The target was a BadM/Rrf2 family transcriptional regulator from Actinomycetes.

Target sequence: MRIGEGVEWGLHCCLTLAWLGEEPVSTAKFATLFELPPAYLKKRLQALVRAGILTSTPGAKGGFLLARPPERITLMDVVTALEGPDEAFRCTEIRQRGVEPSPEFARPCGVAAAMRKAELAWRRELAAQSVADLVAAAPPGAAARMRQRYARL

Starting nanobody, numbered sequentially rather than by an antibody scheme: QVQLVESGGGVVQPGRSLRLSCAASGFTEYINRMGWYRQAPGKQRELVARINSVTGRTNYADSVKGRFTISRDNSKNTMYLQMNSLKPEDTAVYYCAAHSFGDDGESLDYWGQGTQVTVSS

Predicted complex (target, then binder):
């Protein structure tokens, strides 16, 4: 299983918005701050808006804000919004792909069951953590450093 | 689907200059970084210079600092490497490279076919 870079940057966007409080952040400012292509980042930000994680405010002073408090945004919410709800592992029943499939393989693959159990544990862990937990776990001064970097944009 | 085409290579005497160009075409909106790599015979490919497509921030190998300058013309989707004070040690095939994001969030690397630079007496 693999979380794409889009999820990591989505989480960084949420964390940045939590640190900046009530200040909307535009796609252009996020792009400069993270050194990412604006078109790529905009696609991720819009997915978070569609999922109700962010709101967008129009106008020259507009941008993105958290749609709900950081304690109500889980890491799993961000993963689901950007990667979709689909299972990371899908058993294709490779034991049944032979020229003459065996009846002994009619039951679910034990490998698939083990992988689904591991995926559920992973999903539960991400659902138990929030953006507020990331704020609390940040190194001392991280929010102040981000506000200073942002002010120089 | 990014295509990279290098030009500007050749044979020059030590101490002279060359300017390499790399034209990018196709879907360039997700390109995050572009750069130049080189490979001398019998050696591994090494980074020469890199430029961020959004901020223009540059990074150079120690062996070329002060002699080479990477730049980009965003209006033409073209990257350049100005190579001054060339040395025989700079003899290599030079490759243009681009690092881009994919639609699925995975990183993709694109490479040109390379252009030969030969510095000899």
């Amino acid at each position: 299983m693999r979380i794409g870079e889009g999820v990591e940057w989505g989480l960084h966007c949420c964390l940045t918005l939590a640190w900046l409080g009530e200040e909307p952040v535009s796609t252009a400012k996020f792009a400069t701050l993270f050194e990412l292509p604006p078109a790529y980042l905009k696609k991720r930000l819009q997915a978070l808006v569609r999922a109700g994680i962010l709101t967008s405010t129009p106008g020259a002073k507009g941008g993105f804000l958290l749609a709900r408090p950081p304690e109500r945004i889980t890491l799993m919410d961000v993963v689901t919004a950007l990667e979709g709800p689909d299972e990371a592992f899908r058993c294709t029943e490779i034991r049944q792909r032979g020229v003459e499939p065996s009846p002994e393989f009619a039951r679910p693959c034990g490998v698939a069951a083990a992988m689904r159990k591991a995926e559920l544990a992973w999903r539960r862990e991400l659902a138990a953590q929030s953006v507020a937990d990331l704020v609390a776990a940040a190194p001392p001064g991280a929010a102040a450093r981000m506000r200073q970097r942002y002010a120089r944009l | 689907q990014v295509q990279l085409v290098e030009s500007g290579g050749g044979v020059v005497q030590p101490g002279r200059s060359l300017r390499l160009s790399c034209a990018a075409s196709g879907f360039t909106e997700y390109i995050n970084r572009m750069g130049w790599y080189r490979q001398a015979p019998g050696k591994q490919r090494e980074l020469v210079a890199r430029i961020n497509s959004v901020t223009g921030r540059t990074n150079y190998a120690d062996s070329v600092k002060g002699r080479f300058t990477i730049s980009r013309d965003n209006s033409k989707n073209t990257m350049y490497l100005q190579m001054n004070s060339l040395k025989p040690e700079d003899t290599a095939v030079y490759y243009c490279a681009a690092h881009s994001f994919g639609d699925d969030g995975e990183s993709l690397d694109y490479w040109g076919q390379g252009t030969q630079v030969t510095v000899s007496s």

Binding was never measured, and all the structures and effects described here came from computational prediction.

The first step changed the nanobody from V to L at position 54 in CDR2, and from D to Y at position 104 and S to D at position 107 in CDR3. The variant was predicted to bind far worse than the starting design, which remained the parent. V54 had rested against the target's A31, E35 and L36, D104 had grazed its R44, and S107 had hydrogen bonded to its E5. The variant had no reliable placement on the target. An aspartate beside target E5 could have replaced a hydrogen bond with charge repulsion, but that change was not tested alone.

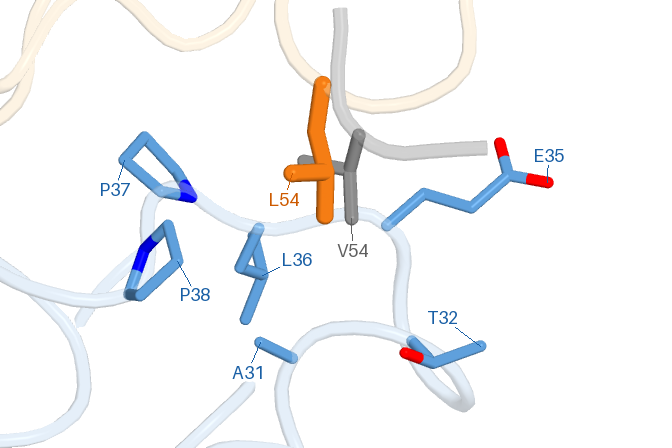
V to L at position 54 is shown with target A31, T32 and E35 to P38, with the old side chain gray, the new one orange and the target residues blue. Each close-up shows one of several predicted models, with close polar atoms joined by dashes; a bond that most other predictions lack is treated as absent in the text.

The second step combined N to F at position 32 in CDR1, T to I at position 55 in CDR2 and D to E at position 103 in CDR3. The modelled interaction became much weaker. In the parent, N32 lay against target P37, T55 touched target T32 and hydrogen bonded to target E35, and D103 formed a salt bridge with target K43. Isoleucine lacks threonine's hydroxyl, and the other two replacements need more room. With no dependable bound structure, these possible costs could not be separated.

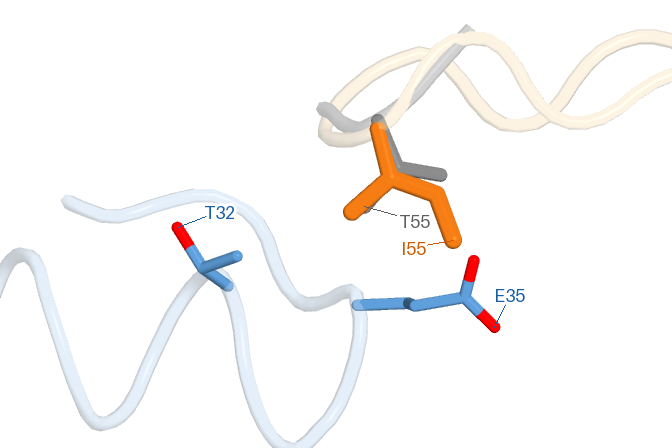
T to I at position 55 is shown with target T32 and E35, the variant superimposed on the parent's pose.

The third step, N to Y at position 52 in CDR2, was expected to reduce affinity. The asparagine had sat against target E35 and hydrogen bonded to its backbone, whereas the tyrosine hardly reached that residue. Nearby, binder V54 lost contact with target E35 and L36. The ring seemed a poor fit for a site that had held a small amide.

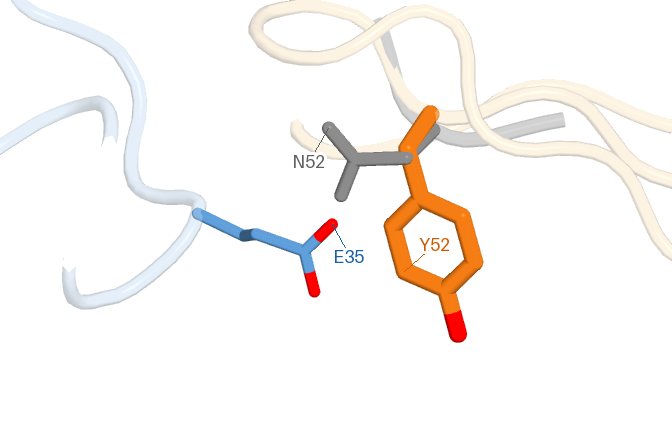
N to Y at position 52 is shown beside target E35.

The fourth step changed N to Q at position 52, along with S to A at position 100 and F to Y at position 101 in CDR3. This design was predicted to bind better and became the parent. Y101 kept the ring's contacts with target E5, L36, P37 and Y40 and added a hydrogen bond to target W9. Further along the loop, the G105 backbone bonded to target Y40, while E106 met target G4 and bonded to the backbone of target E5.

Q52 still touched target E35 but no longer bonded to its backbone, and V54 again lost target E35 and L36. Position 100 had no lasting contact before or after. The gains in CDR3 plausibly outweighed the losses in CDR2, although no single change could be credited.

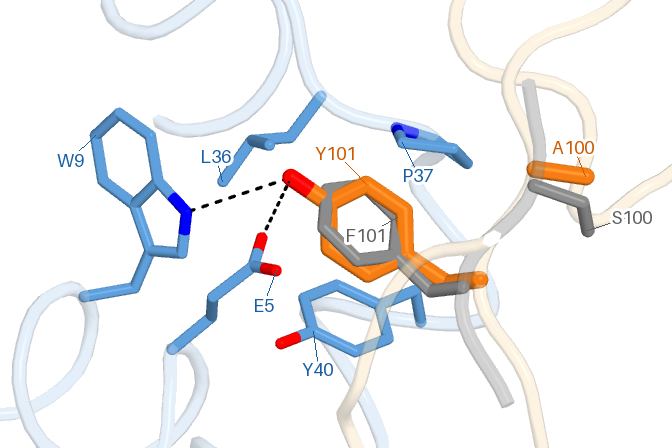
F to Y at position 101 and S to A at position 100 are shown with target E5, W9, L36, P37 and Y40.

The fifth step was E to N at position 106 in CDR3. The modelled interaction grew stronger, and the change was carried forward. The glutamate had touched target R2 and G4 and formed a salt bridge with that arginine, but it also lay near the target's acidic E5 and E83. Asparagine gave up those contacts and kept the hydrogen bond to the backbone of target E5, while binder G105 gained a backbone-to-backbone bond with target G6. Relief from repulsion was probably worth more than the salt bridge.

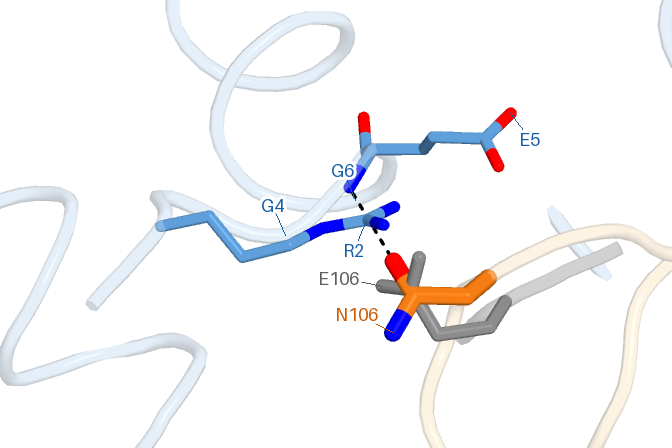
E to N at position 106 is shown with target R2, G4, E5 and G6.

The sixth step brought together T to V at position 55 and, in CDR3, G to V at position 102 and D to L at position 104. The set was predicted to be very harmful, and no trustworthy complex emerged. Valine resembles threonine in shape but could not have supplied its hydrogen bond to target E35. G102 had only brushed target Y40 and R44, and D104 only the latter, so any cost at those positions may have involved loop shape or the lost charge.

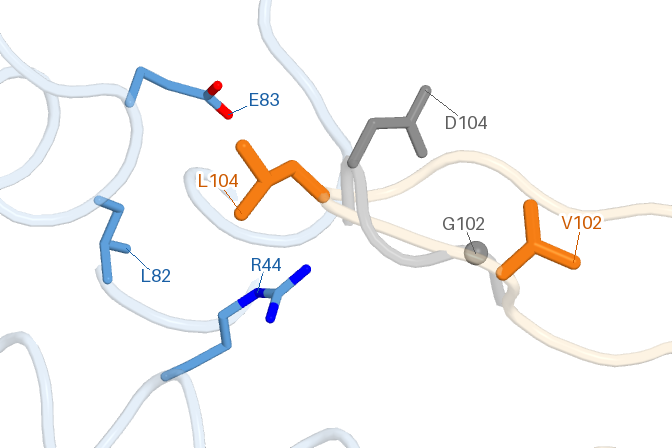
D to L at position 104 and G to V at position 102 are shown with target R44, L82 and E83.

In the seventh step, N to S at position 32 was expected to reduce affinity sharply. The asparagine had leaned on target P37, and with serine the nanobody could not be placed with confidence. That modest contact did not explain so large an effect.

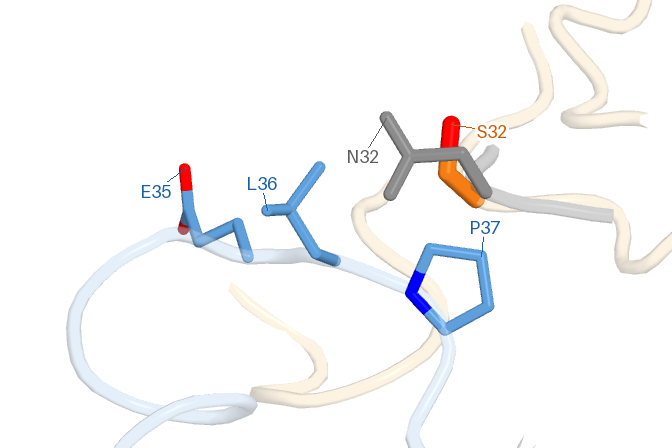
N to S at position 32 is shown with target E35, L36 and P37.

The eighth step paired T to Y at position 55 with S to R at position 107, and the design was predicted to bind far worse. Both original residues were small hydrogen bonding partners for target glutamates, T55 for E35 and S107 for E5. Arginine might seem suited to an acidic neighbour, but one or both replacements may have been too bulky. The modelled complex was too uncertain to settle this.

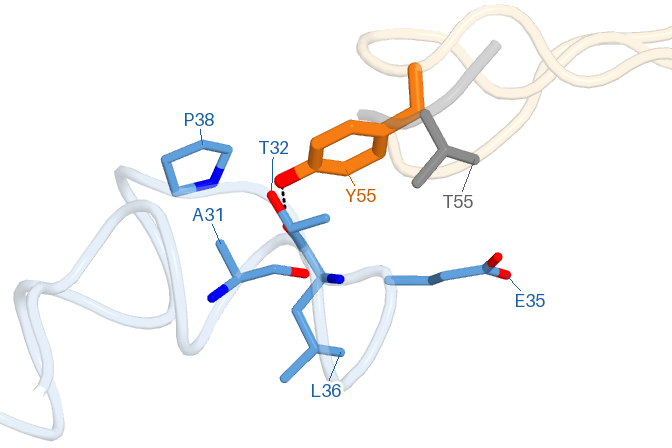
T to Y at position 55 is shown with target A31, T32, E35, L36 and P38.

The ninth step changed Y to I at position 30 in CDR1. The modelled interaction weakened greatly, leaving no well-defined binding position. The tyrosine had lain against target A39 and Y40, and a shorter, branched side chain probably could not cover that helical surface as the ring had.

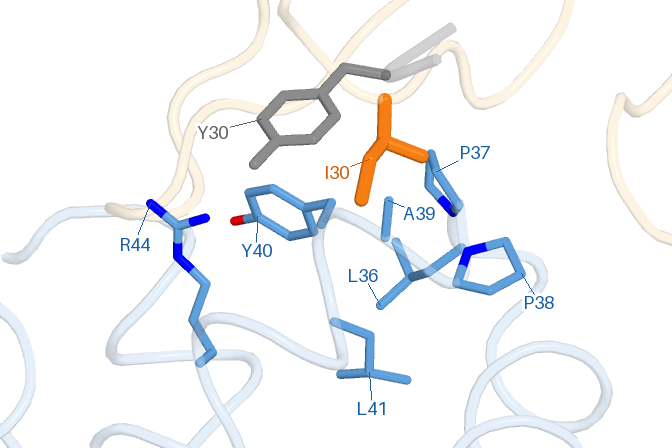
Y to I at position 30 is shown with target L36 to L41 and R44, the variant overlaid on the parent's pose.

The tenth step, V to L at position 54 with T to R at position 55, was predicted to be harmful. Leucine reached beyond target A31 to T32 and P38, but arginine only skimmed target T32 and lost threonine's hydrogen bond to target E35. Binder Q52 also came away from that glutamate, and Y101 from target E5 and W9. The wider packing apparently did not repay these losses, and the added positive charge formed no salt bridge.

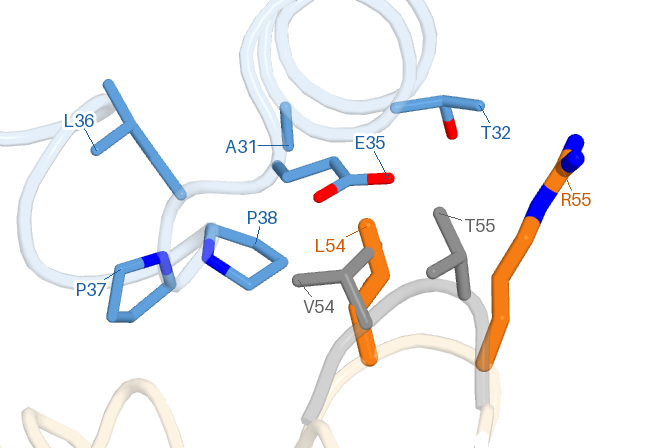
V to L at position 54 and T to R at position 55 are shown with target A31, T32 and E35 to P38.

With G to P at position 105 in CDR3, the eleventh step gave a design predicted to bind worse. The backbone bond to target Y40 survived, but the one to target G6 disappeared, as did a bond from the backbone of binder D103 to target R44. New hydrogen bonds from Q52 to target E35 and from Y101 to target E5 seemingly fell short of compensating. Proline has no backbone NH and restricts the chain's angles, which likely mattered in a loop that bound through its backbone.

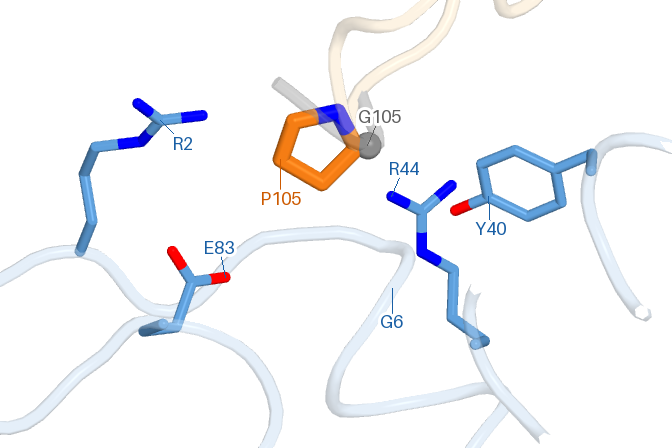
G to P at position 105 is shown with target R2, G6, Y40, R44 and E83.

The twelfth step combined N to S at position 32 with S to V at position 53 in CDR2. The pair was expected to enhance affinity and gave the new parent. S32 touched target P37 as asparagine had, position 53 had no persistent target contact in either form, and Y101 lost its packing against target E5, so the contacts did not account for the gain. Because S32 alone had been predicted to be very harmful, V53 may have helped the loops accommodate it, but V53 was never tried separately.

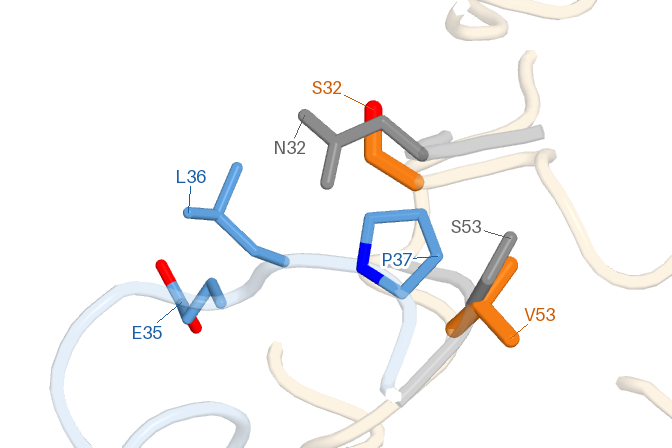
N to S at position 32 and S to V at position 53 are shown with target E35, L36 and P37.

The thirteenth step was L to A at position 108 in CDR3, which made the modelled interaction far weaker. The leucine had no regular contact with the target, yet the variant had no credible bound arrangement. Its side chain may have supported CDR3 from within the nanobody.

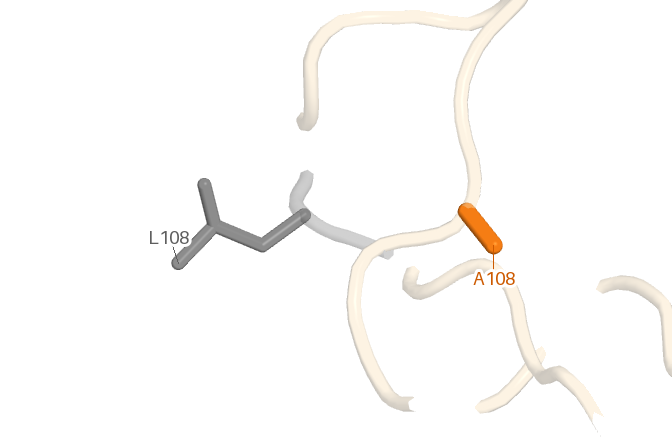
L to A at position 108 is shown on the parent's pose, with no target residue near enough to draw.

The fourteenth step changed N to H at position 106 and was expected to reduce affinity. Histidine lay against target R2 and G4 but lost the hydrogen bond to the backbone of target E5. Binder G105 picked up a bond to that backbone instead, and V54 left target A31. As with glutamate earlier, reaching target R2 and G4 appeared less useful than having a compact, neutral hydrogen bonding group here.

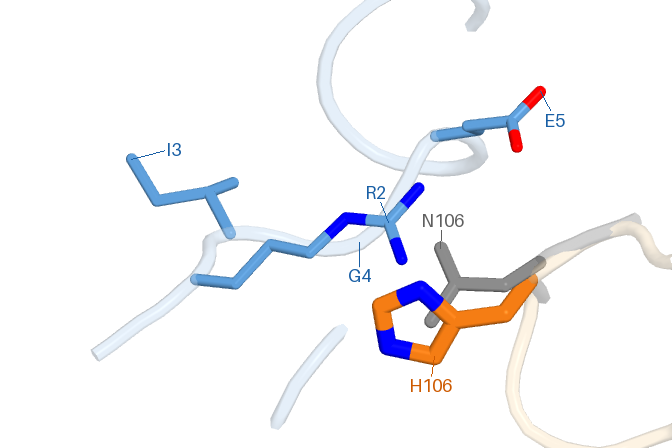
N to H at position 106 is shown with target R2, I3, G4 and E5.

The fifteenth step changed S to N at position 32, R to G at position 57 in CDR2 and G to H at position 102. Together they were predicted to be harmful. Positions 32 and 102 kept their contacts, and Y101 regained target E5, but glycine abolished the salt bridge from R57 to target E35. That loss was the most visible candidate, though the other changes could have contributed.

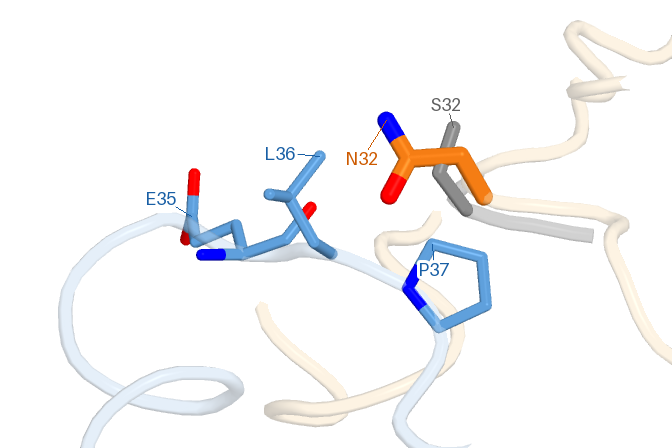
S to N at position 32 is shown with target E35, L36 and P37.

The sixteenth step combined E to A at position 29 in CDR1, T to I at position 55 and S to D at position 107. The variant was predicted to bind much worse, and its position on the target was unresolved. E29 had touched target A39, while T55 and S107 had hydrogen bonded to target E35 and E5 respectively. Removing both hydroxyls and adding an acid near a glutamate offered a plausible explanation.

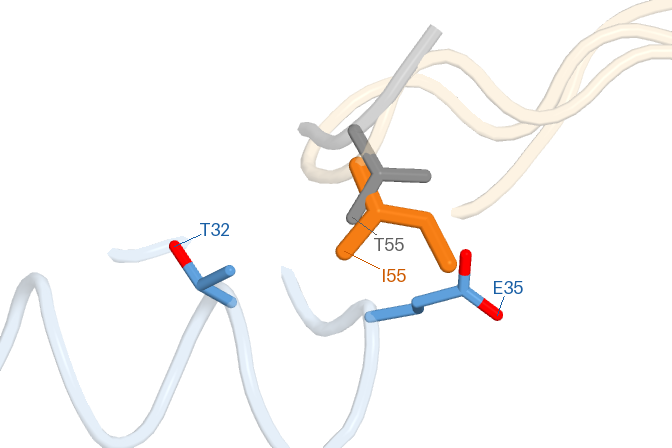
T to I at position 55 is shown with target T32 and E35, the variant placed in the parent's pose.

The best design came from the twelfth step and was predicted to bind far better than the start, with a confidently modelled interface. It carried N to S at position 32, N to Q at position 52, S to V at position 53, S to A at position 100, F to Y at position 101 and E to N at position 106.

Final sequence: QVQLVESGGGVVQPGRSLRLSCAASGFTEYISRMGWYRQAPGKQRELVARIQVVTGRTNYADSVKGRFTISRDNSKNTMYLQMNSLKPEDTAVYYCAAHAYGDDGNSLDYWGQGTQVTVSS

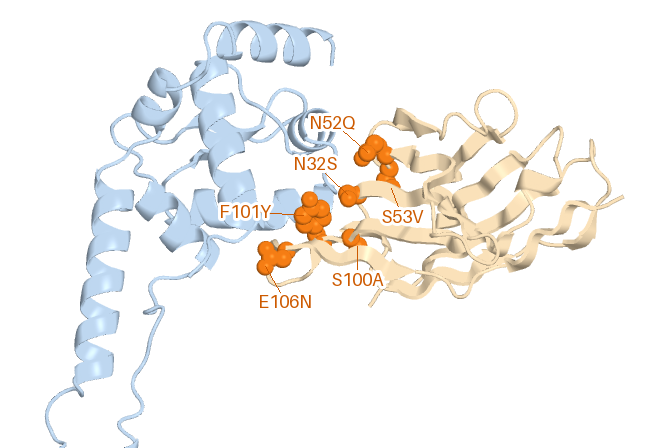
The whole final complex is shown with the target pale blue, the binder pale orange and the side chains that differ from the start as orange spheres.

The predictions favored aromatic cover for the target's L36 to Y40 stretch, from binder Y30 and Y101, with S32 beside target P37 only when V53 accompanied it. Around target E35, they favored an amide at binder position 52, threonine at 55 and arginine at 57, with V54 on target A31, although positions 54, 55 and 57 were only changed in combinations. In CDR3, they favored glycine at 105 for backbone bonds to target G6 and Y40, and small, neutral, polar residues at 106 and 107 facing target E5. Leucine at 108 was preferred to alanine despite having no lasting target contact. The predictions argued against a ring at 52, proline at 105 and glutamate or histidine at 106, and, less directly, against charge at 107 or giving up T55 or R57.